A Nanobody Against a DUF504 Domain: A Study in Substitutions

The target is a DUF504 domain-containing protein from the bacterial phylum Chloroflexota; the sequence used may be a single domain of it. The binder is a nanobody, a single antibody domain that recognizes its partner mainly through three loops, CDR1, CDR2 and CDR3. Residues in both chains are numbered sequentially, not by an antibody scheme.

Target sequence: MAYSVIVHLMNEDPLLAETERLPEPGDVTMTLSHARRRDGRRPHYLTQGITEIILPMHRVSFIEVVPDEKEEEEEVVFYRD

Starting nanobody: QVQLVESGGGLVQAGGSLRLSCAASGFTISKDFVYWYRQAPGKEREWVAAIYGGYNITEYADSVKGRFTISRDNAKNTVYLQMNSLKPEDTAVYYCYVNRGEEYWGQGTQVTVSA

In the modelled complex, the nanobody sits across a short run of target strand and the loops beside it. Phe33 in CDR1 rests on a greasy patch made by the target's Ile6, Leu16 and Val66. Tyr35 and Tyr37 reach the target loop that runs from His34 to Arg42, where their side chains hydrogen-bond to the loop's backbone. That loop is rich in arginine, and two binder glutamates answer it: Glu59 forms a salt bridge with Arg38, and Glu103 with Arg41. CDR2 lies along the target's Pro67, and CDR3 covers Gly40 and its neighbors. Structures and outcomes alike are computed, not measured: each change in binding reflects how a structure prediction model rates that variant's interface. In what follows, the parent sequence is the best design so far, and each mutant is built from it.

For the Y55F, N99Q, R100N variant, the predicted strength of binding shrinks. In the parent sequence, here the starting nanobody, Tyr55 of CDR2 lies against the target's Pro67. Asn99 of CDR3 does more: its backbone hydrogen-bonds to Arg36 and its side chain to the backbone of Gly40. Its neighbor Arg100 only grazes His34. The model settles on no reliable placement for the three new residues, so their contacts cannot explain the loss. Glutamine is longer than asparagine and may not fit the same spot, but the three substitutions are not separated. The parent sequence stays as it was.

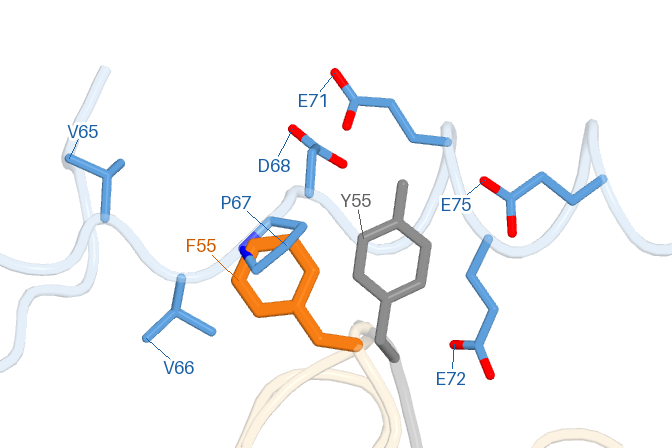
Y55F, with the variant laid onto the earlier design's pose, near target residues Val66, Pro67 and Asp68; the old side chain is gray, the new one orange and the target's residues blue. Each close-up shows one of several predicted models, with close polar atoms joined by dashes; some don't hold up in repeat predictions, and the text doesn't count them.

Scored: V34M with Y97L. Verdict: a large predicted gain. Val34, in CDR1, has no steady contact with the target, and neither does Met34. Tyr97, in CDR3, begins with a side-chain hydrogen bond to the backbone of the target's Gly40 and lies against Gly40 and Arg41; Leu97 keeps only the contact with Gly40. Nearby, the binder's Asn99 now also touches Gly40, and Glu103 rests on Arg41. These small additions hardly account for so large a gain, and the pair is not separated. Both substitutions enter the parent sequence.

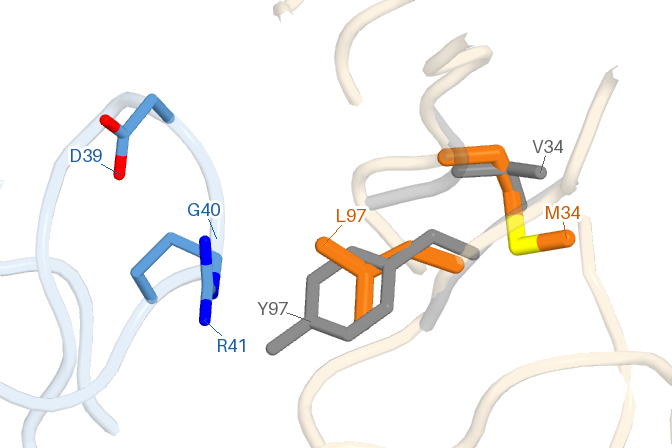
V34M and Y97L, with target residues Asp39, Gly40 and Arg41.

Logged: K31Y, Y52F and R100G. Affinity for the target: predicted to worsen. Lys31 in CDR1 sits against the target's Asp68, while Tyr31 merely skims Glu69. In CDR2, Tyr52 has only a light touch on Arg38, and Phe52 turns to Ile6 and Val66 instead. Gly100 in CDR3 gains a backbone hydrogen bond to His34, yet Phe33 loses its contact with Val66. Removing a positive charge from beside Asp68 may contribute to the loss, though three substitutions are made at once. The parent sequence is unchanged.

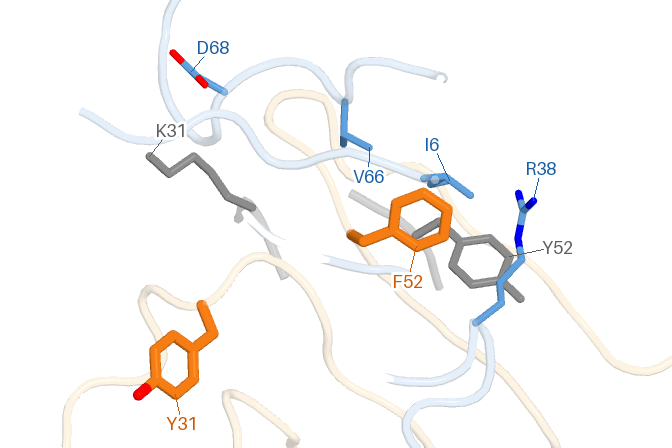
K31Y and Y52F, with target residues Ile6, Arg38, Val66 and Asp68.

It is the G54M variant whose binding to the target is assessed next, and that binding is predicted to be stronger than the parent sequence's. Gly54, in CDR2, has no side chain to offer and only brushes the target's Val66 and Pro67. Met54 lies against Pro67, Asp68 and Glu69, and its backbone pairs with that of Pro67 through a hydrogen bond. The likely reason is simple: a long, flexible side chain covers surface that glycine leaves bare. As the only change made, G54M can take the credit, and it joins the parent sequence.

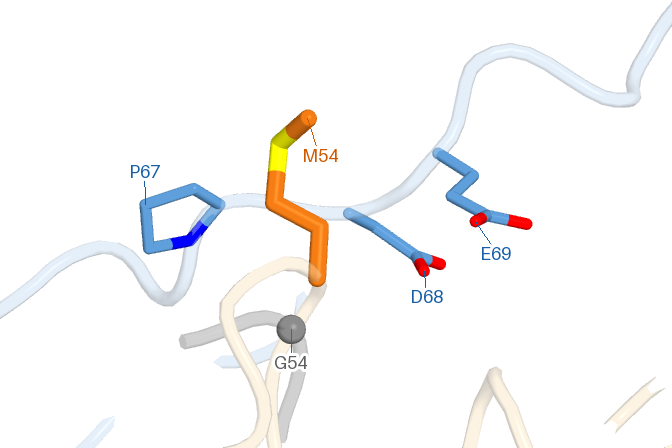
G54M, with target residues Pro67, Asp68 and Glu69.

Once E102D is made, the binder is expected to grip the target about as tightly as the parent sequence does. Residue 102 belongs to CDR3 but points at nothing steady on the target, either as glutamate or as aspartate. The substitution shortens the side chain and keeps its negative charge, so little change would be expected where no contact exists. Tyr52 picks up a contact with the target's Ile6, without visible benefit. The parent sequence is kept.

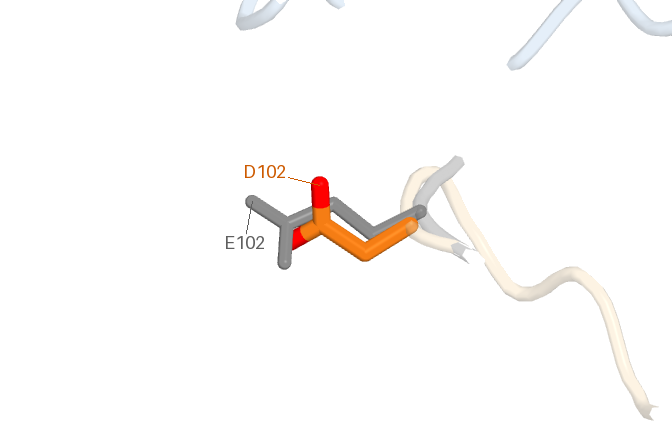
E102D, where no target residue is close enough to be drawn.

Binding of the target after D32Q, M54N and E59Q is predicted to deteriorate. Asp32, in CDR1, has a slight contact with the target's Arg36, which Gln32 gives up. In CDR2, Met54 covers Pro67, Asp68 and Glu69, whereas Asn54 holds only Glu69 and loses the backbone bond to Pro67. Glu59 forms a salt bridge with Arg38; Gln59 just grazes it. Tyr52 also loses a hydrogen bond to Arg38. Glutamine carries no charge, so it cannot replace the salt bridge, which probably accounts for part of the loss. The share of each substitution is unknown, and the parent sequence stands.

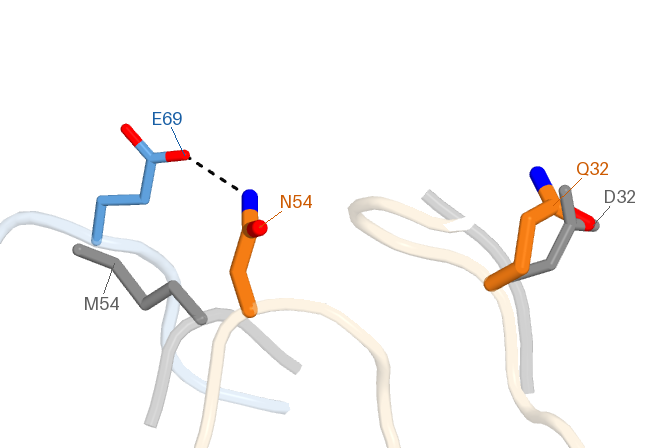
D32Q and M54N, with the old binder laid onto the new pose and target residue Glu69 shown.

For the Y55S variant, the predicted strength of binding shrinks. This substitution is made alone, so the effect belongs to it. Tyr55 lies against the target's Pro67 from CDR2; Ser55 makes only faint contact with Pro67 and Val66. Serine is small and polar, and it presumably covers the proline less well than a tyrosine ring does. Tyrosine remains at this position in the parent sequence.

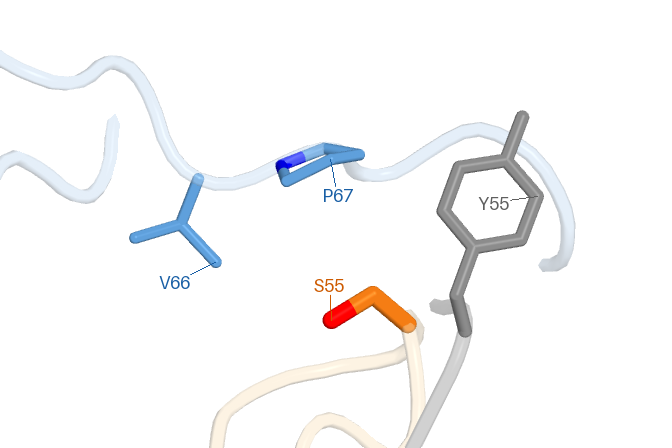
Y55S, with target residues Val66 and Pro67.

Scored: S30G, Y55S and L97Y. Verdict: a predicted loss. Ser30 in CDR1 gives up a slight touch on the target's Glu69 when it becomes glycine, and Ser55 again leaves Pro67 thinly covered. Tyr97, by contrast, recovers its side-chain hydrogen bond to the backbone of Gly40 and its contact with Arg41. Ile57 moves onto Pro67. Elsewhere, Phe33 loses Ile6, Tyr35 loses its contact with Arg38, and Tyr52 loses its hydrogen bond to Arg38. Since Y55S alone is predicted to weaken binding, it may account for some of the loss here. The parent sequence is retained.

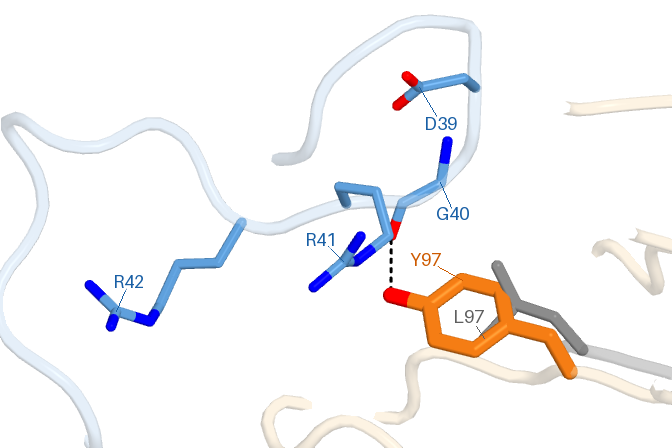
L97Y, with target residues Asp39, Gly40, Arg41 and Arg42.

Logged: Y55S and L97Y, without the change at position 30. Affinity for the target: predicted to be much worse. Tyr97 again regains Gly40 and Arg41, and Ser55 again only skims the Pro67 region. Phe33 exchanges Ile6 for Ser4, Tyr52 loses its hydrogen bond to Arg38, and Met54 comes away from Pro67. Thinner cover over Pro67 probably plays a part. Why the fall is steeper than in the mutant that also carries Gly30 is not clear from the contacts. Neither substitution is carried forward.

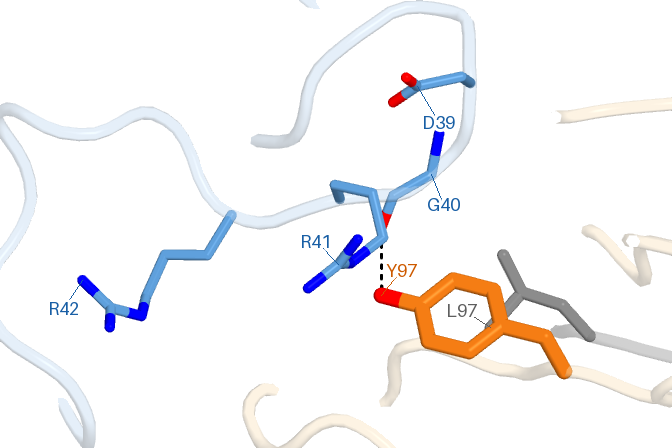
L97Y, made together with Y55S, with target residues Asp39, Gly40, Arg41 and Arg42.

It is the G53K, Y55S, L97Y variant whose binding is assessed here, and that binding is predicted to be stronger than the parent sequence's. Gly53, in CDR2, only grazes the target's Val66 and Pro67. Lys53 reaches Ser4 with a hydrogen bond and Glu18 with a salt bridge. Tyr52 gains Ile6 and Val66, and Ile57 gains Pro67, while Phe33 loses Ile6, Met54 loses Pro67 and Asn99 loses Arg36. Tyr97 again holds Gly40 and Arg41. This mutant differs from the previous one only by G53K, so lysine is what separates a large predicted loss from a predicted gain in this setting. Its positive charge suits Glu18. All three substitutions enter the parent sequence, which returns position 97 to tyrosine.

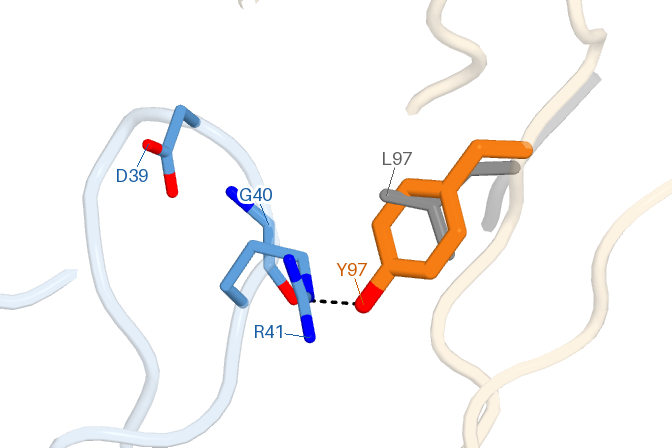
L97Y, made together with G53K and Y55S, with target residues Asp39, Gly40 and Arg41.

Once R100M is made, the binder is expected to grip the target about as tightly as the parent sequence does. Arg100, in CDR3, has only a glancing contact with the target's His34, and Met100 has the same. Losing the positive charge seems to cost nothing, presumably because the side chain does little work at the interface. The parent sequence keeps its arginine.

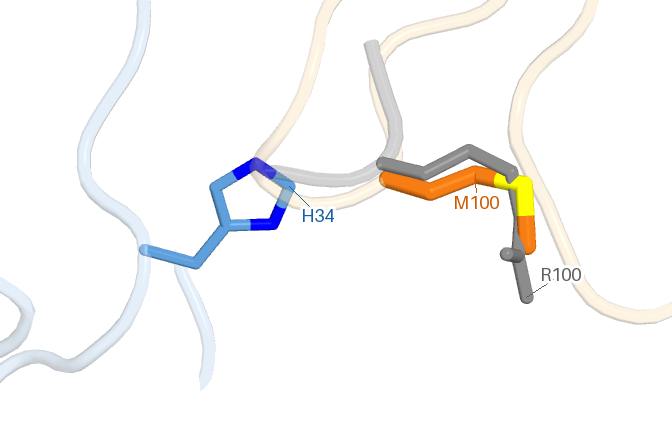
R100M, with target residue His34.

Binding of the target after F33I, K53Y and Y97Q is predicted to deteriorate sharply. Phe33 rests on Leu16 and Val66; Ile33 keeps only Leu16. Lys53 gives up both Ser4 and Glu18 when it becomes tyrosine. Gln97 retains the side-chain hydrogen bond to the backbone of Gly40 but no longer lies against Gly40 or Arg41. Tyr52 leaves Ile6 and Val66, and Tyr37 loses a hydrogen bond to Asp39, while Asn99 gains contacts with Arg36 and Gly40. Tyrosine has no positive charge to offer Glu18, a likely part of the loss, but the substitutions are not separated. The parent sequence stays in place.

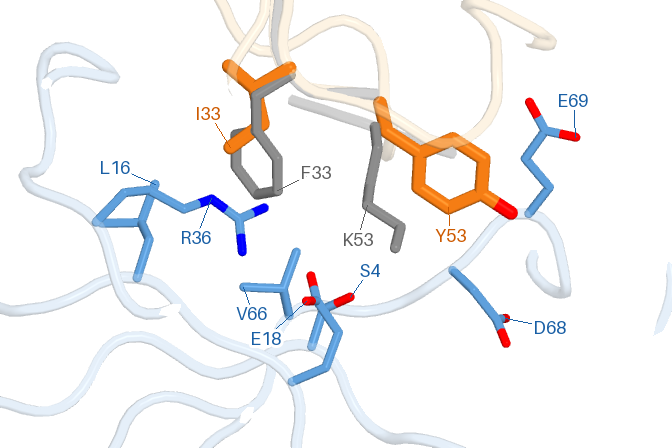
F33I and K53Y, with target residues including Ser4, Leu16, Glu18 and Val66.

For the Y35L, N99W variant, the predicted strength of binding shrinks greatly. Tyr35, in CDR1, hydrogen-bonds through its side chain to the backbone of the target's Arg38 and Gly40, and lies against Asp39 and Gly40. Asn99, in CDR3, hydrogen-bonds to His34 and, through its side chain, to the backbone of Gly40. Neither new residue has a dependable modelled position, so no new contacts can be weighed. Leucine's side chain cannot hydrogen-bond, which may explain part of the loss; the share due to tryptophan is unknown. Neither substitution is kept.

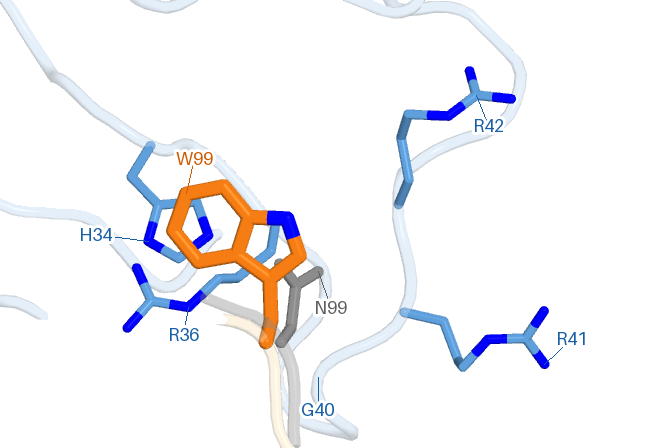
N99W, with the variant laid onto the earlier design's pose, near target residues His34, Arg36, Gly40 and Arg41.

Scored: Y52D, Y97R and G101T. Verdict: a large predicted loss. Tyr52 touches the target's Ile6 and Val66 and hydrogen-bonds to Arg38. Tyr97 holds Gly40 and Arg41, and Gly101 uses its backbone to hydrogen-bond to His34. The model cannot place the replacements with any assurance. A charged aspartate is probably a poor partner for Ile6 and Val66, yet the loss cannot be divided among the three. The parent sequence is unaltered.

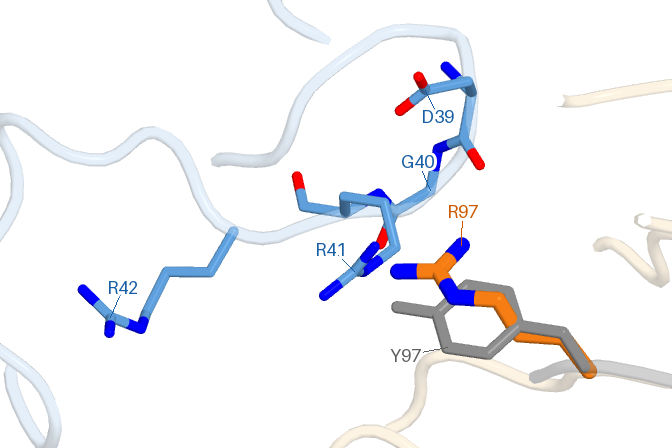
Y97R, made together with Y52D and G101T and laid onto the earlier design's pose, near target residues Asp39, Gly40, Arg41 and Arg42.

Logged: F33A, M54G and S55Y. Affinity for the target: predicted to be much worse. Ala33 has no steady contact where Phe33 covers Leu16 and Val66. Met54 lies on Asp68 and shares a backbone hydrogen bond with Glu69; Gly54 only brushes this stretch. Tyr55 does return to Pro67 and adds Glu72, and Glu59 gains a contact with Arg38. Tyr52, however, trades Ile6 and Val66 for Leu16, and Tyr37 loses a hydrogen bond to Asp39. Alanine and glycine are probably too small to cover what phenylalanine and methionine cover. The parent sequence holds.

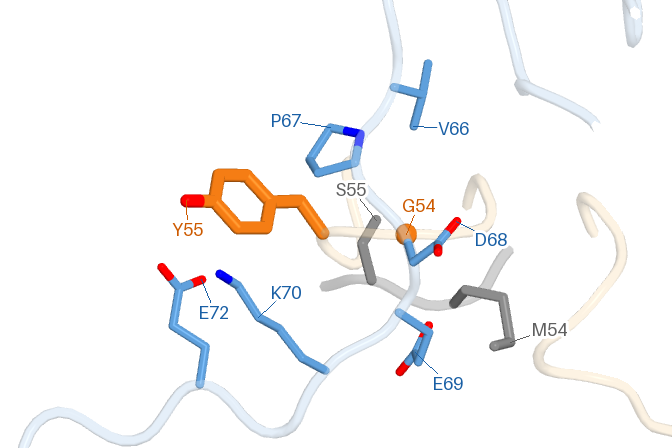
M54G and S55Y, with target residues including Pro67, Asp68, Glu69 and Glu72.

It is the I29V variant whose binding is assessed now, and that binding is predicted to be on par with the parent sequence's. Position 29, in CDR1, makes no steady contact with the target before or after. One small greasy side chain replaces another, so a neutral result is unsurprising. Isoleucine remains in the parent sequence.

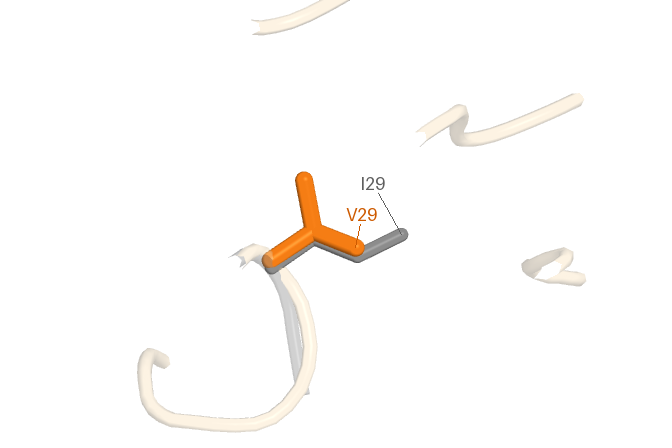
I29V, where no target residue is close enough to be drawn.

Once Y35H and G101S are made, the binder is expected to grip the target far more loosely than the parent sequence does. His35 still lies against Asp39 and Gly40, but its side chain now hydrogen-bonds to the backbone of Asp39 instead of Arg38 and Gly40. Ser101 keeps the backbone hydrogen bond to His34. Glu103 loses its hydrogen bond to the backbone of Arg42. Histidine is smaller than tyrosine and may not span the same two partners, though the pair is not separated. The parent sequence is kept.

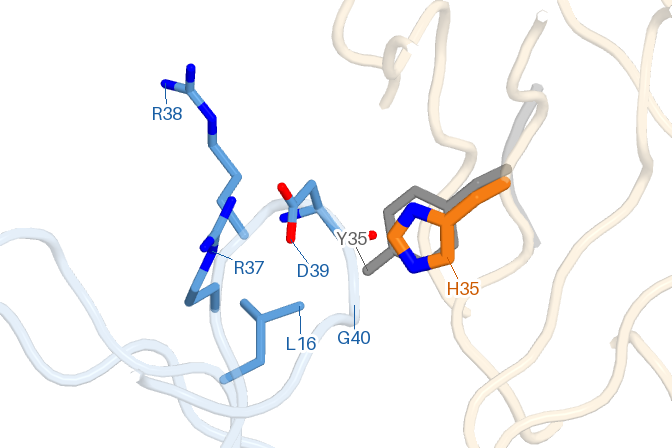
Y35H, with target residues Arg37, Arg38, Asp39 and Gly40.

Binding of the target after F33M is predicted to deteriorate sharply. Here position 33 changes alone. Met33 keeps its contact with the target's Leu16 but loses Val66, just as Ile33 does in the earlier triple mutant. Methionine is greasy enough for this patch, so the broad aromatic ring itself is probably what matters. Phenylalanine stays.

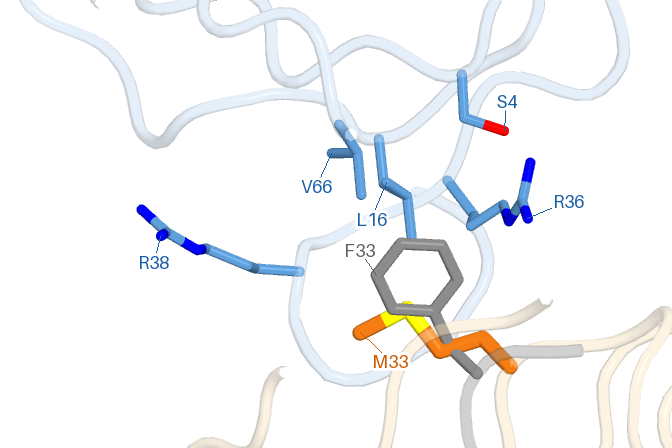
F33M, with target residues Ser4, Leu16 and Val66 among those shown.

For the Y97R variant, the predicted strength of binding shrinks greatly, and again a single substitution is responsible. Tyr97 hydrogen-bonds through its side chain to the backbone of Gly40 and lies against Gly40 and Arg41. Arg97 has no trustworthy position in the model. A positive charge brought close to the target's Arg41 would be repelled, which is a plausible cause. The parent sequence keeps tyrosine.

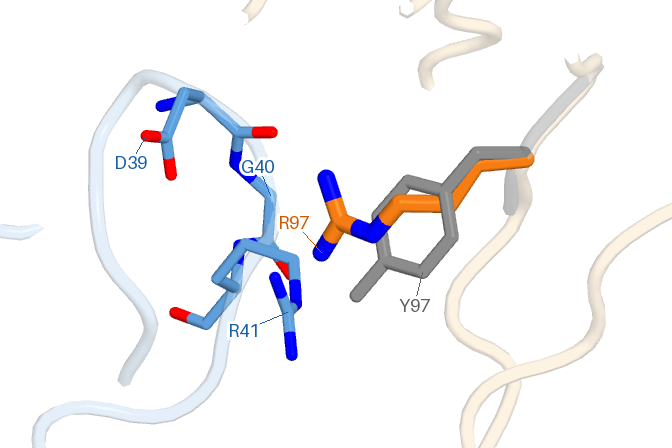
Y97R, with the variant laid onto the earlier design's pose, near target residues Asp39, Gly40 and Arg41.

The best design overall is therefore the mutant that brings in G53K, Y55S and L97Y. It differs from the starting nanobody by V34M, G53K, G54M and Y55S, and its predicted binding is far stronger, although the model is only moderately confident in the interface.

Final nanobody: QVQLVESGGGLVQAGGSLRLSCAASGFTISKDFMYWYRQAPGKEREWVAAIYKMSNITEYADSVKGRFTISRDNAKNTVYLQMNSLKPEDTAVYYCYVNRGEEYWGQGTQVTVSA

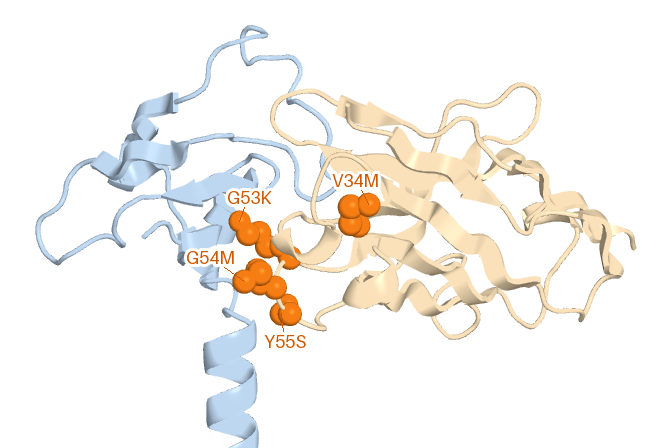
The whole final complex, with the target pale blue, the binder pale orange and the side chains that differ from the start as orange spheres.

What this target wants, as far as the predictions go, is a binder that meets three kinds of surface. The first is the greasy patch of Leu16 and Val66, with Ile6 beside it. The predictions favor phenylalanine at position 33: methionine alone costs a great deal, and isoleucine and alanine appear only in mutants that lose heavily. Tyrosine at 52 serves the same patch and also reaches Arg38; phenylalanine and aspartate there fare badly, but always in company.

The second is the loop from His34 to Arg42, which offers exposed backbone and many positive charges. Tyrosines at 35 and 97 and asparagine at 99 hydrogen-bond to its backbone. Arginine at 97 is clearly disfavored, while leucine there once accompanies a large gain, so tyrosine is not the only workable choice in every setting. Losses at 35 and 99 always involve other substitutions. Glutamates at 59 and 103 pair with Arg38 and Arg41; the one attempt to neutralize Glu59 comes in a weaker triple mutant, and Glu103 is never changed.

The third is the edge formed by Ser4, Glu18 and the stretch from Pro67 to Glu69. Lysine at 53 has the best-supported role here, since it alone separates two otherwise identical mutants. Methionine at 54 is favored over glycine. Serine at 55 is costly by itself but acceptable beside Lys53, and whether tyrosine would do better there is not tested alone.

Positions 29, 100 and 102 tolerate the mild single changes tried, and the benefit that arrives with V34M remains unexplained. The predictions advise against shrinking the side chains that cover the greasy patch, placing positive charge beside Arg41, or giving up the lysine that faces Glu18.